User: The target is a DUF3572 domain-containing protein from an unclassified Pararhizobium.

Target sequence: MKHKANFERTNRESAEATAVQALGFLAQDKFVLERFLSVTGIAPDRVRQAAATPGFLAGVLDYIMQNESLLLTFSANHNVDAETIVAAHRCLCGPNSE

Starting nanobody, numbered sequentially along the chain: QVQLVESGGGLVQAGGSLRLSCAASGNFYKILGMGWYRQTPGSQRELVATIIVKDGRFAGNTNYVDSVKGRFTISGDNAKNTVYLQMSSLKPEDTAVYYCNLLAISADDDNIYNYWGQGTQVTVSS

Modelled complex:
Amino acid sequence: MKHKANFERTNRESAEATAVQALGFLAQDKFVLERFLSVTGIAPDRVRQAAATPGFLAGVLDYIMQNESLLLTFSANHNVDAETIVAAHRCLCGPNSE
Amino acid sequence: QVQLVESGGGLVQAGGSLRLSCAASGNFYKILGMGWYRQTPGSQRELVATIIVKDGRFAGNTNYVDSVKGRFTISGDNAKNTVYLQMSSLKPEDTAVYYCNLLAISADDDNIYNYWGQGTQVTVSS
Repeated sequence: MKHKANFERTNRESAEATAVQALGFLAQDKFVLERFLSVTGIAPDRVRQAAATPGFLAGVLDYIMQNESLLLTFSANHNVDAETIVAAHRCLCGPNSE
Repeated sequence: QVQLVESGGGLVQAGGSLRLSCAASGNFYKILGMGWYRQTPGSQRELVATIIVKDGRFAGNTNYVDSVKGRFTISGDNAKNTVYLQMSSLKPEDTAVYYCNLLAISADDDNIYNYWGQGTQVTVSS
């Protein structure tokens, strides 16, 4: 017996974990992290506040997905296939249903 | 001056159990998550388990690599800024150096940092 709410919680928890891993990947190189913040409009002194929002983690995955070099490197280094990354992004962007 | 100190590694027979600990010290505004990775000689470091901070606590979002699901459990103690990896039903394939990882916003400069420990060896004999 499956409930949609339980399924969504499991998927969202997994998606958030993937996004935090991706953030950690970006943070390994300060130039990479700074470019992410710049592209997403986050001033360096606003990182604390931005990191508390639900959209922040979705933005991390969106940024990686738009840069194939980052996507391939992250996927290889964390043993996470691109399909998993795309699914996590979809989940965090506010699912249509499921 | 963030430091991560891993402990609890060692030699264990196949089928046995170990509990790894990782204590974080430093001045943090916010810990975003912690995790465990492992590495064997000649291979890339692979994810083992992560736990996300929710509402200021290690209370929610976990992720495991498929090979350890059902055998390993990650948990945390917020009062000690410490995460644990309870490892059960250990296999020789689990032999590796295990590294603790912390992703946090530093209270000193409000920047996001990715921190690693020095590693602790786990050896599972058959």

All structures and effects on binding here are a model's predictions, plausible but not measured.

The first round is Lys54Arg, in the binder's CDR2, where the lysine has no steady contact with the target. What happens?

Model: The replacement is predicted to be tolerated, with about the same binding. Arg54 lies against target Glu13 and forms salt bridges with Glu13 and Glu16. These may add little because exposed charges are already well satisfied by water. The starting nanobody remains the best design so far.

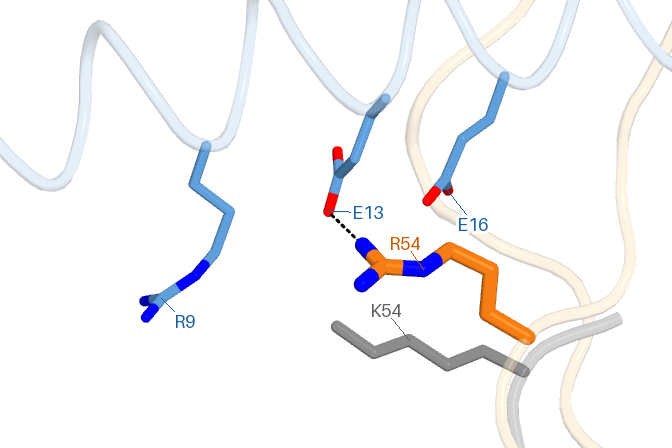
Lys54Arg, with the old side chain in gray, the new one in orange, and target Arg9, Glu13 and Glu16 in blue. Each close-up shows one of several predicted models, with close polar atoms joined by dashes; the discussion ignores those that don't recur across predictions.

User: What about Asp110Thr + Asn114Thr, in CDR3? Asp110 forms a salt bridge with target Arg48, while Asn114 touches target Gly24 and Ala27 and hydrogen-bonds to the Gly24 backbone.

Model: Predicted affinity decreases, and the pair is dropped. The model cannot place this binder with confidence. Losing the salt bridge may contribute, but the two effects cannot be separated.

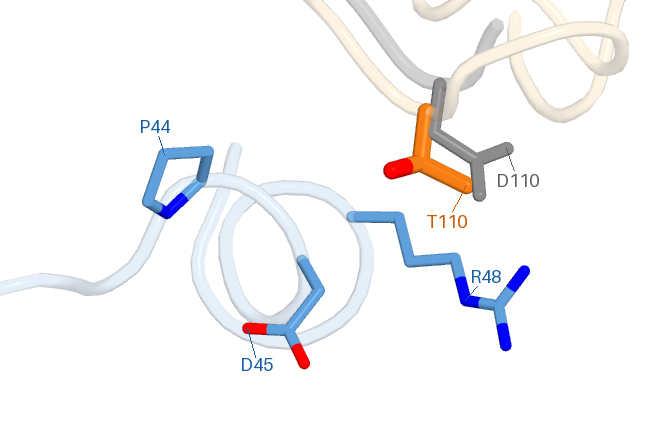
Asp110Thr beside target Pro44, Asp45 and Arg48.

User: And Asn114Asp alone, changing that same neighbor of target Gly24 and Ala27?

Model: It is predicted to be very damaging and is not kept. No reliable binding arrangement emerges. Aspartate has nearly asparagine's shape, but it is charged and cannot donate a side-chain hydrogen bond, which probably suits this uncharged patch of helix poorly.

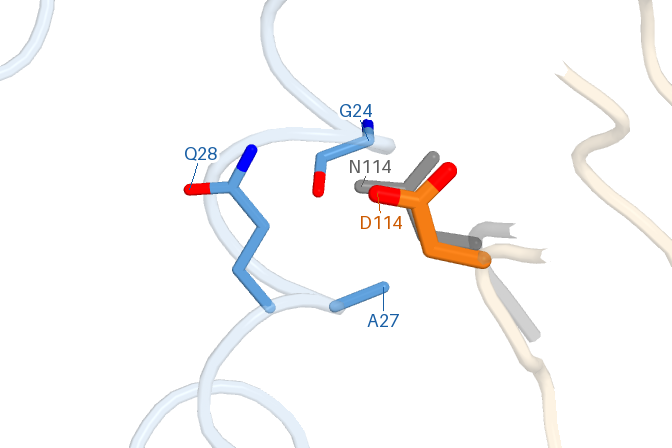
Asn114Asp near target Gly24, Ala27 and Gln28.

User: How does Asn114Ser do, removing the amide that bonds to target Gly24?

Model: It is predicted to boost binding and becomes the best design so far. Ser114 keeps only the contact with target Ala27, but binder Ile112 now reaches target Leu33, and binder Trp116 meets target Gln28. A smaller side chain may let its neighbors settle closer.

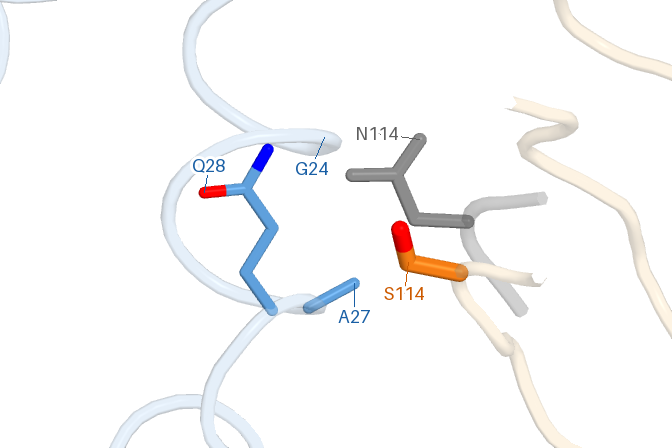
Asn114Ser with target Gly24, Ala27 and Gln28.

User: Next is Asp110Pro. The aspartate rests against target Arg48 and pairs with its charge.

Model: This design is predicted to bind more weakly, so Asp110 stays. Pro110 touches target Pro44 and Asp45, and the backbones of binder Ser106 and Ala107 hydrogen-bond to Arg48. These gains apparently do not make up for the salt bridge.

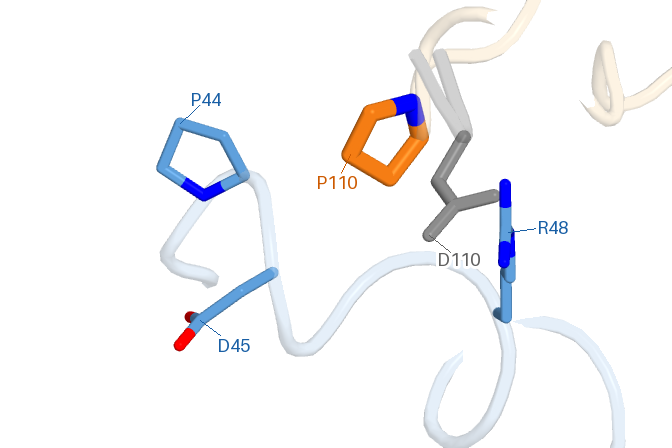
Asp110Pro among target Pro44, Asp45 and Arg48.

User: What of Lys30Gly + Ile52Val + Lys54Met? Lys30 has no steady partner, Ile52 sits on target Ala17 and Val20, and Lys54 grazes target Glu13 and Glu16.

Model: By the model, this design is much less likely to bind, and it is set aside. Its placement is too uncertain for contacts to explain the loss or single out a replacement.

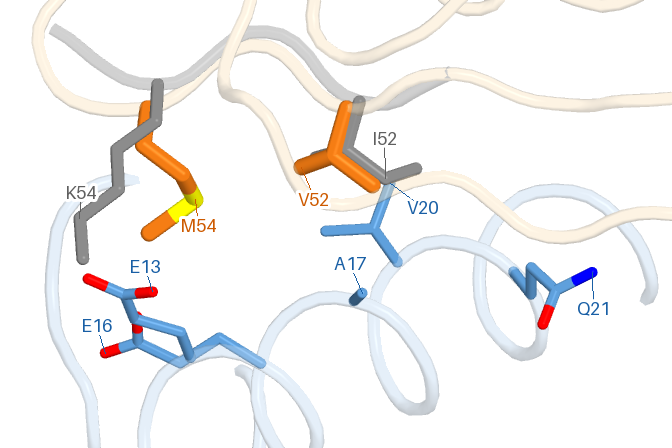
Ile52Val + Lys54Met facing target Glu13, Glu16, Ala17, Val20 and Gln21.

User: And Asp110Glu + Asn111Tyr? Asp110 pairs with target Arg48, and Asn111 only brushes target Pro44.

Model: Predicted affinity increases greatly, and both are carried forward. Glu110 preserves the salt bridge, while Tyr111 lies against target Leu33, Leu37 and Val47. Covering this hydrophobic patch with a ring is a plausible reason, though the round does not isolate either replacement.

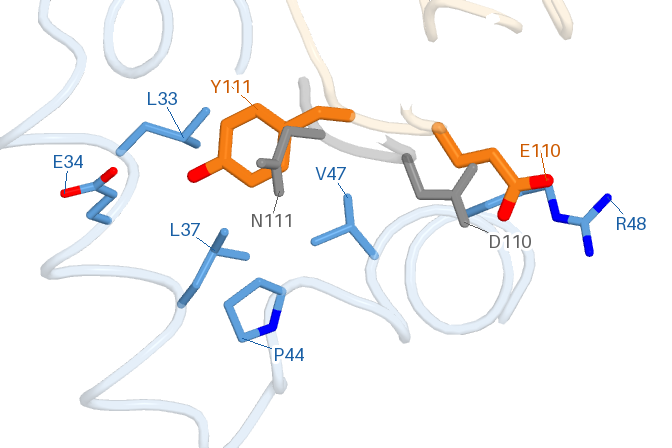
Asp110Glu + Asn111Tyr with target Leu33, Glu34, Leu37, Pro44, Val47 and Arg48.

User: Now Tyr29Asp + Ser114Tyr. Tyr29, in CDR1, leans on target Arg48, and Ser114 on target Ala27.

Model: The pair is predicted to diminish binding sharply and is discarded. The model finds no dependable complex. Tyrosine may be too bulky at binder position 114, and removing the ring at 29 could also hurt.

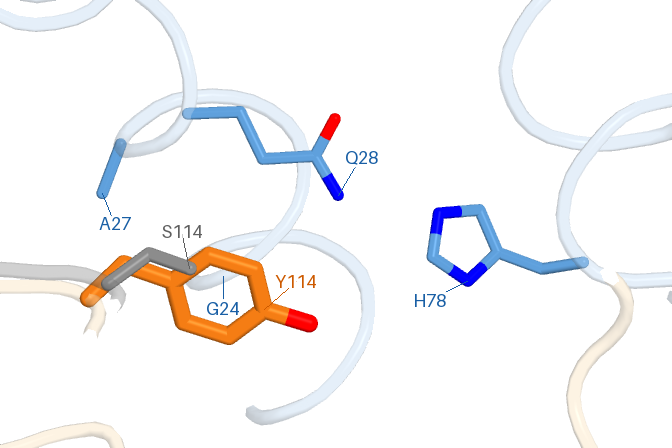
Ser114Tyr near target Gly24, Ala27, Gln28 and His78.

User: What does Tyr111Arg do, where the tyrosine covers target Leu33, Leu37 and Val47?

Model: It is predicted to be damaging, so the tyrosine stays. Arg111 contacts target Pro44 instead, which suggests that covering the hydrophobic patch matters.

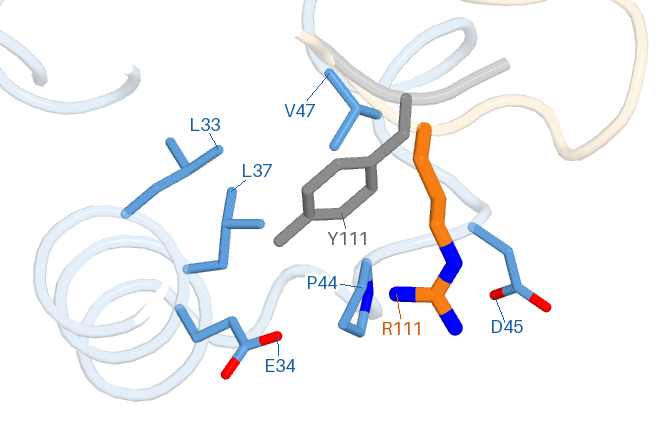
Tyr111Arg beside target Leu33, Glu34, Leu37, Pro44, Asp45 and Val47.

User: And Leu103Phe + Tyr111Arg? Leu103, in CDR3, touches target Val20, Leu23 and Gly24, while Tyr111 covers that patch.

Model: Predicted affinity decreases steeply, and neither is kept. The binder has no clear position on the target. The loss exceeds that of Tyr111Arg alone, so the phenylalanine probably adds harm.

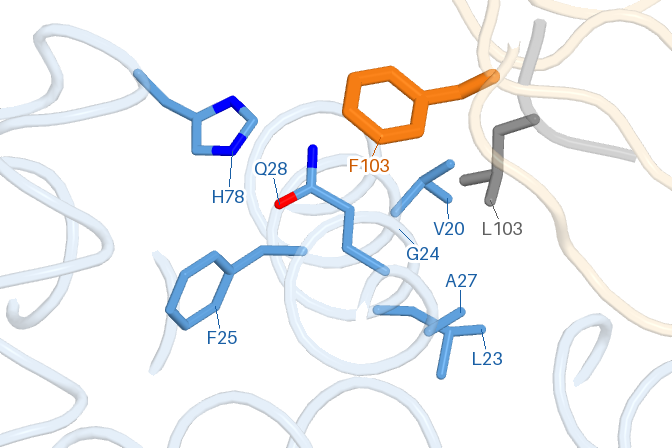
Leu103Phe among target Val20, Leu23, Gly24, Phe25, Ala27, Gln28 and His78.

User: What about Leu103Phe by itself, against target Val20, Leu23 and Gly24?

Model: It too is predicted to bind far more weakly, so Leu103 remains. Again no trustworthy complex forms. Target Gly24 has no side chain and allows a close approach to the helix, where a rigid ring may not fit as leucine does.

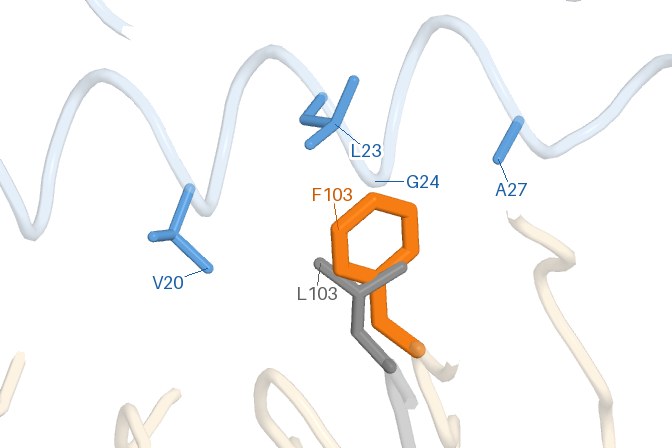
Leu103Phe facing target Val20, Leu23, Gly24 and Ala27.

User: Next is Tyr29His, changing the ring that rests on target Arg48.

Model: It is predicted to be highly damaging and is rejected. His29 still touches Arg48, but binder Val65 loses target Asn79, and binder Tyr111 loses target Val47. The smaller, more polar ring may shift how the whole nanobody sits.

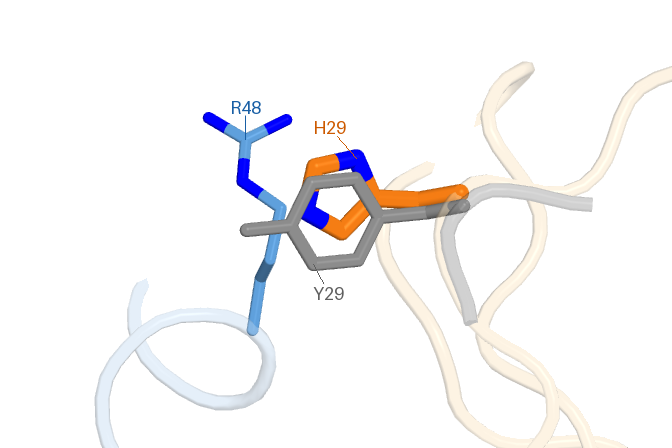
Tyr29His beside target Arg48.

User: How about Leu32Ile + Tyr113Leu? Leu32 lightly touches target Val20 and Leu23, and Tyr113 just reaches target Ala27.

Model: The model makes this design much less likely to bind, and it is dropped. Ile32 makes fuller contact with Val20 and Leu23, Leu113 has no steady partner, and binder Glu110 loses both its contact and its salt bridge with target Arg48. That loss may be the cause, though either replacement could lie behind it.

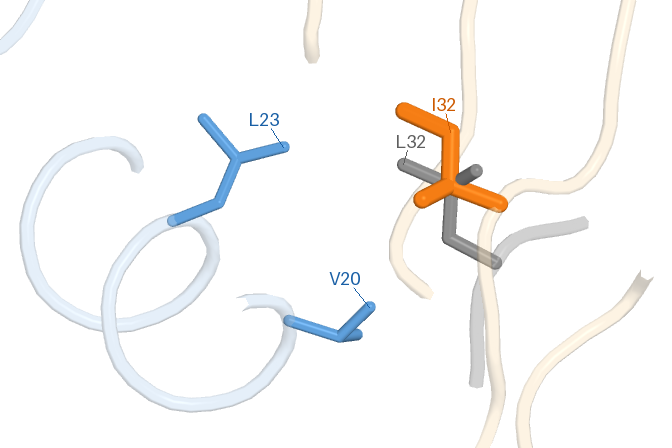
Leu32Ile next to target Val20 and Leu23.

User: And Ile105Leu, in CDR3, where the isoleucine skims target Ala51?

Model: It is predicted to diminish binding, so Ile105 stays. Leu105 lies against target Arg48. The contacts do not clearly explain the decline.

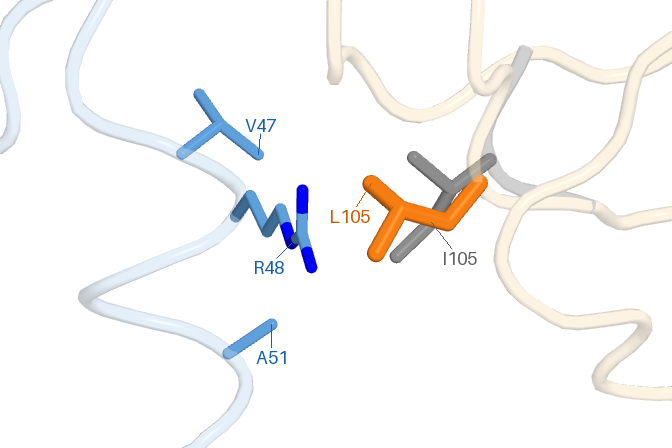
Ile105Leu with target Val47, Arg48 and Ala51.

User: What happens with Ile52Thr? The isoleucine sits on target Ala17 and Val20.

Model: It is predicted to be advantageous, giving a new best design so far. Thr52 keeps both contacts. Hydrogen bonds appear from binder Asn63 to the target His78 backbone, from the binder Tyr64 backbone to target Asn79, and between the backbones of binder Glu110 and target Arg48. Binder Asn61 and Val65 lose target Glu13 and Asn79, respectively. The smaller residue may allow a more favorable seating.

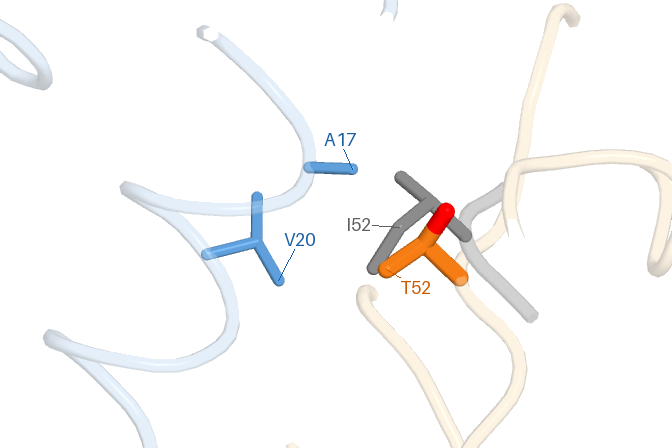
Ile52Thr against target Ala17 and Val20.

User: Now Glu110Arg. The glutamate holds target Arg48 through packing, a salt bridge and that backbone hydrogen bond.

Model: Predicted affinity decreases greatly, and Glu110 is retained. The model cannot settle on a bound arrangement, probably because a positive charge now faces the target's arginine.

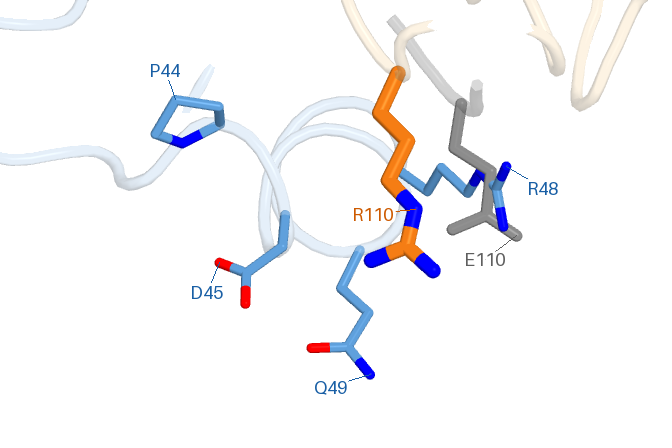
Glu110Arg near target Pro44, Asp45, Arg48 and Gln49.

User: And Leu103Met, with the leucine now resting on target Leu23 and Gly24?

Model: This design is predicted to bind much more weakly and is not kept. Its placement is unreliable. Methionine and phenylalanine are both hydrophobic, so the site seems to need leucine's compact, branched shape too.

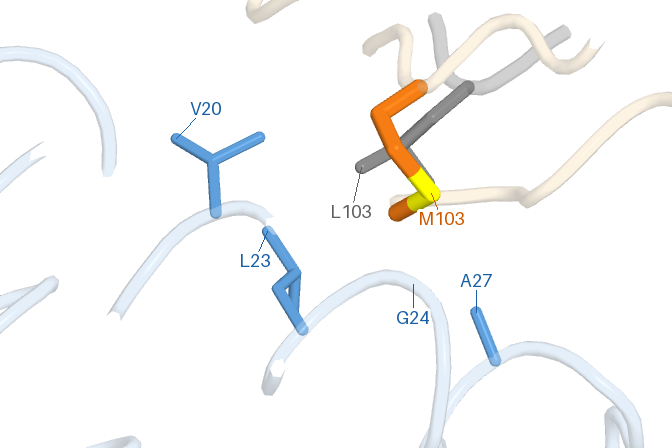
Leu103Met facing target Val20, Leu23, Gly24 and Ala27.

User: What about Tyr111Asn, restoring the starting residue? The tyrosine touches target Leu33, Leu37, Pro44 and Val47.

Model: It is predicted to be severely damaging, so Tyr111 stays. Asn111 only grazes Pro44 and Val47. Binder Asn63 also stops packing against target Gln21, and binder Glu110 loses its backbone bond to target Arg48. Because Glu110 is still present, this reversal supports a contribution from the tyrosine itself.

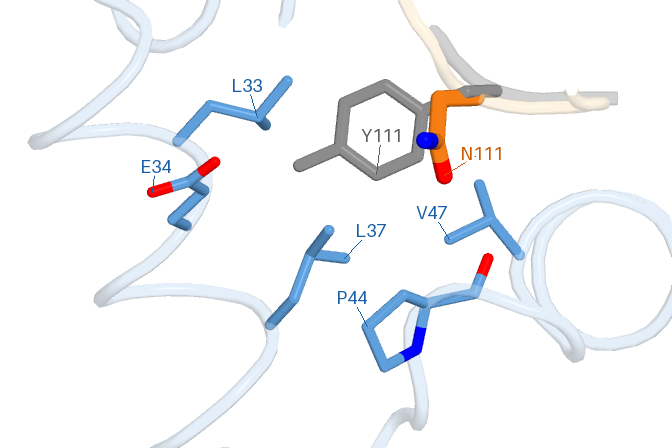
Tyr111Asn with target Leu33, Glu34, Leu37, Pro44 and Val47.

User: How does Leu32Tyr + Gly33Tyr + Ala104Val fare? Leu32 brushes target Val20 and Leu23, and the other two have no steady contacts.

Model: The design is predicted to bind more tightly, and all three are kept. Tyr32 lies on target Val20 and Leu23, Tyr33 lies on Val20 and Gly24, and Val104 has no steady partner. Binder Gln44 and the Leu47 backbone hydrogen-bond to target Asn77, and binder Val65 regains target Asn79. Binder Thr52 leaves Val20, while binder Tyr37 and Asn63 lose hydrogen bonds to target Gln28 and His78, respectively. The rings may cover the helix better, but no single replacement can take the credit.

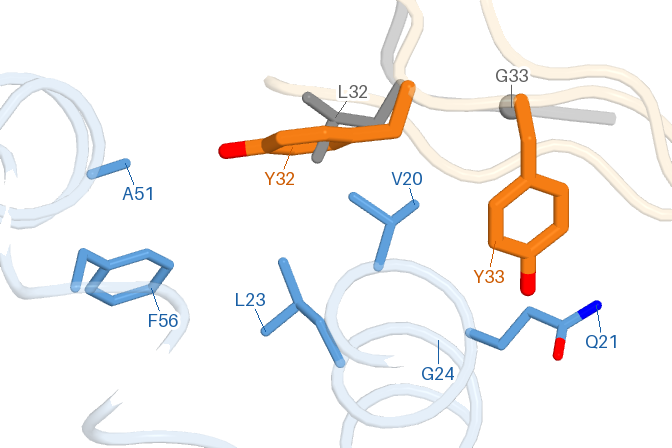
Leu32Tyr + Gly33Tyr with target Val20, Gln21, Leu23, Gly24, Ala51 and Phe56.

User: Which design is best overall?

Model: It carries Leu32Tyr + Gly33Tyr + Ile52Thr + Ala104Val + Asp110Glu + Asn111Tyr + Asn114Ser. It is predicted to bind far more tightly than the start, with a confidently modelled interface.

Final sequence: QVQLVESGGGLVQAGGSLRLSCAASGNFYKIYYMGWYRQTPGSQRELVATITVKDGRFAGNTNYVDSVKGRFTISGDNAKNTVYLQMSSLKPEDTAVYYCNLLVISADDEYIYSYWGQGTQVTVSS

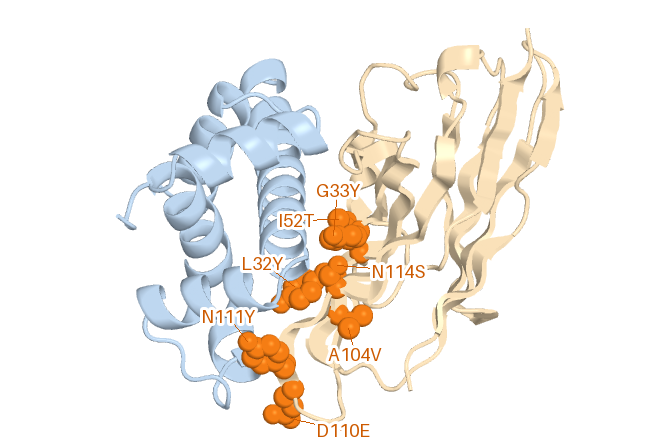
The final complex, with the target in pale blue, the binder in pale orange, and side chains that differ from the start as orange spheres.

User: What does this target want from a binder?

Model: The predictions favor well-fitted hydrophobic cover on two neighboring surfaces. Target Leu33, Leu37, Pro44 and Val47 take tyrosine at binder position 111, with Ile112 alongside. The target helix bearing Val20, Leu23 and Gly24 takes leucine at binder position 103 and accommodates tyrosines at 32 and 33. Target Arg48 is best served by an acidic residue at binder position 110 and tyrosine at 29.

Small polar side chains are favored at binder positions 114 and 52, with serine against target Ala27 and threonine against target Ala17. Around this core, binder Thr50 and Asn63 hydrogen-bond to target Gln21, and framework residues Tyr37, Gln44, Leu47 and Val65 engage target Asn77 to Asn79.

In the binder, the predictions argue against arginine or proline at 110, arginine or asparagine at 111, phenylalanine or methionine at 103, histidine at 29, leucine at 105, and aspartate or possibly bulk at 114. Extra salt bridges to target Glu13 and Glu16 bring no clear predicted gain.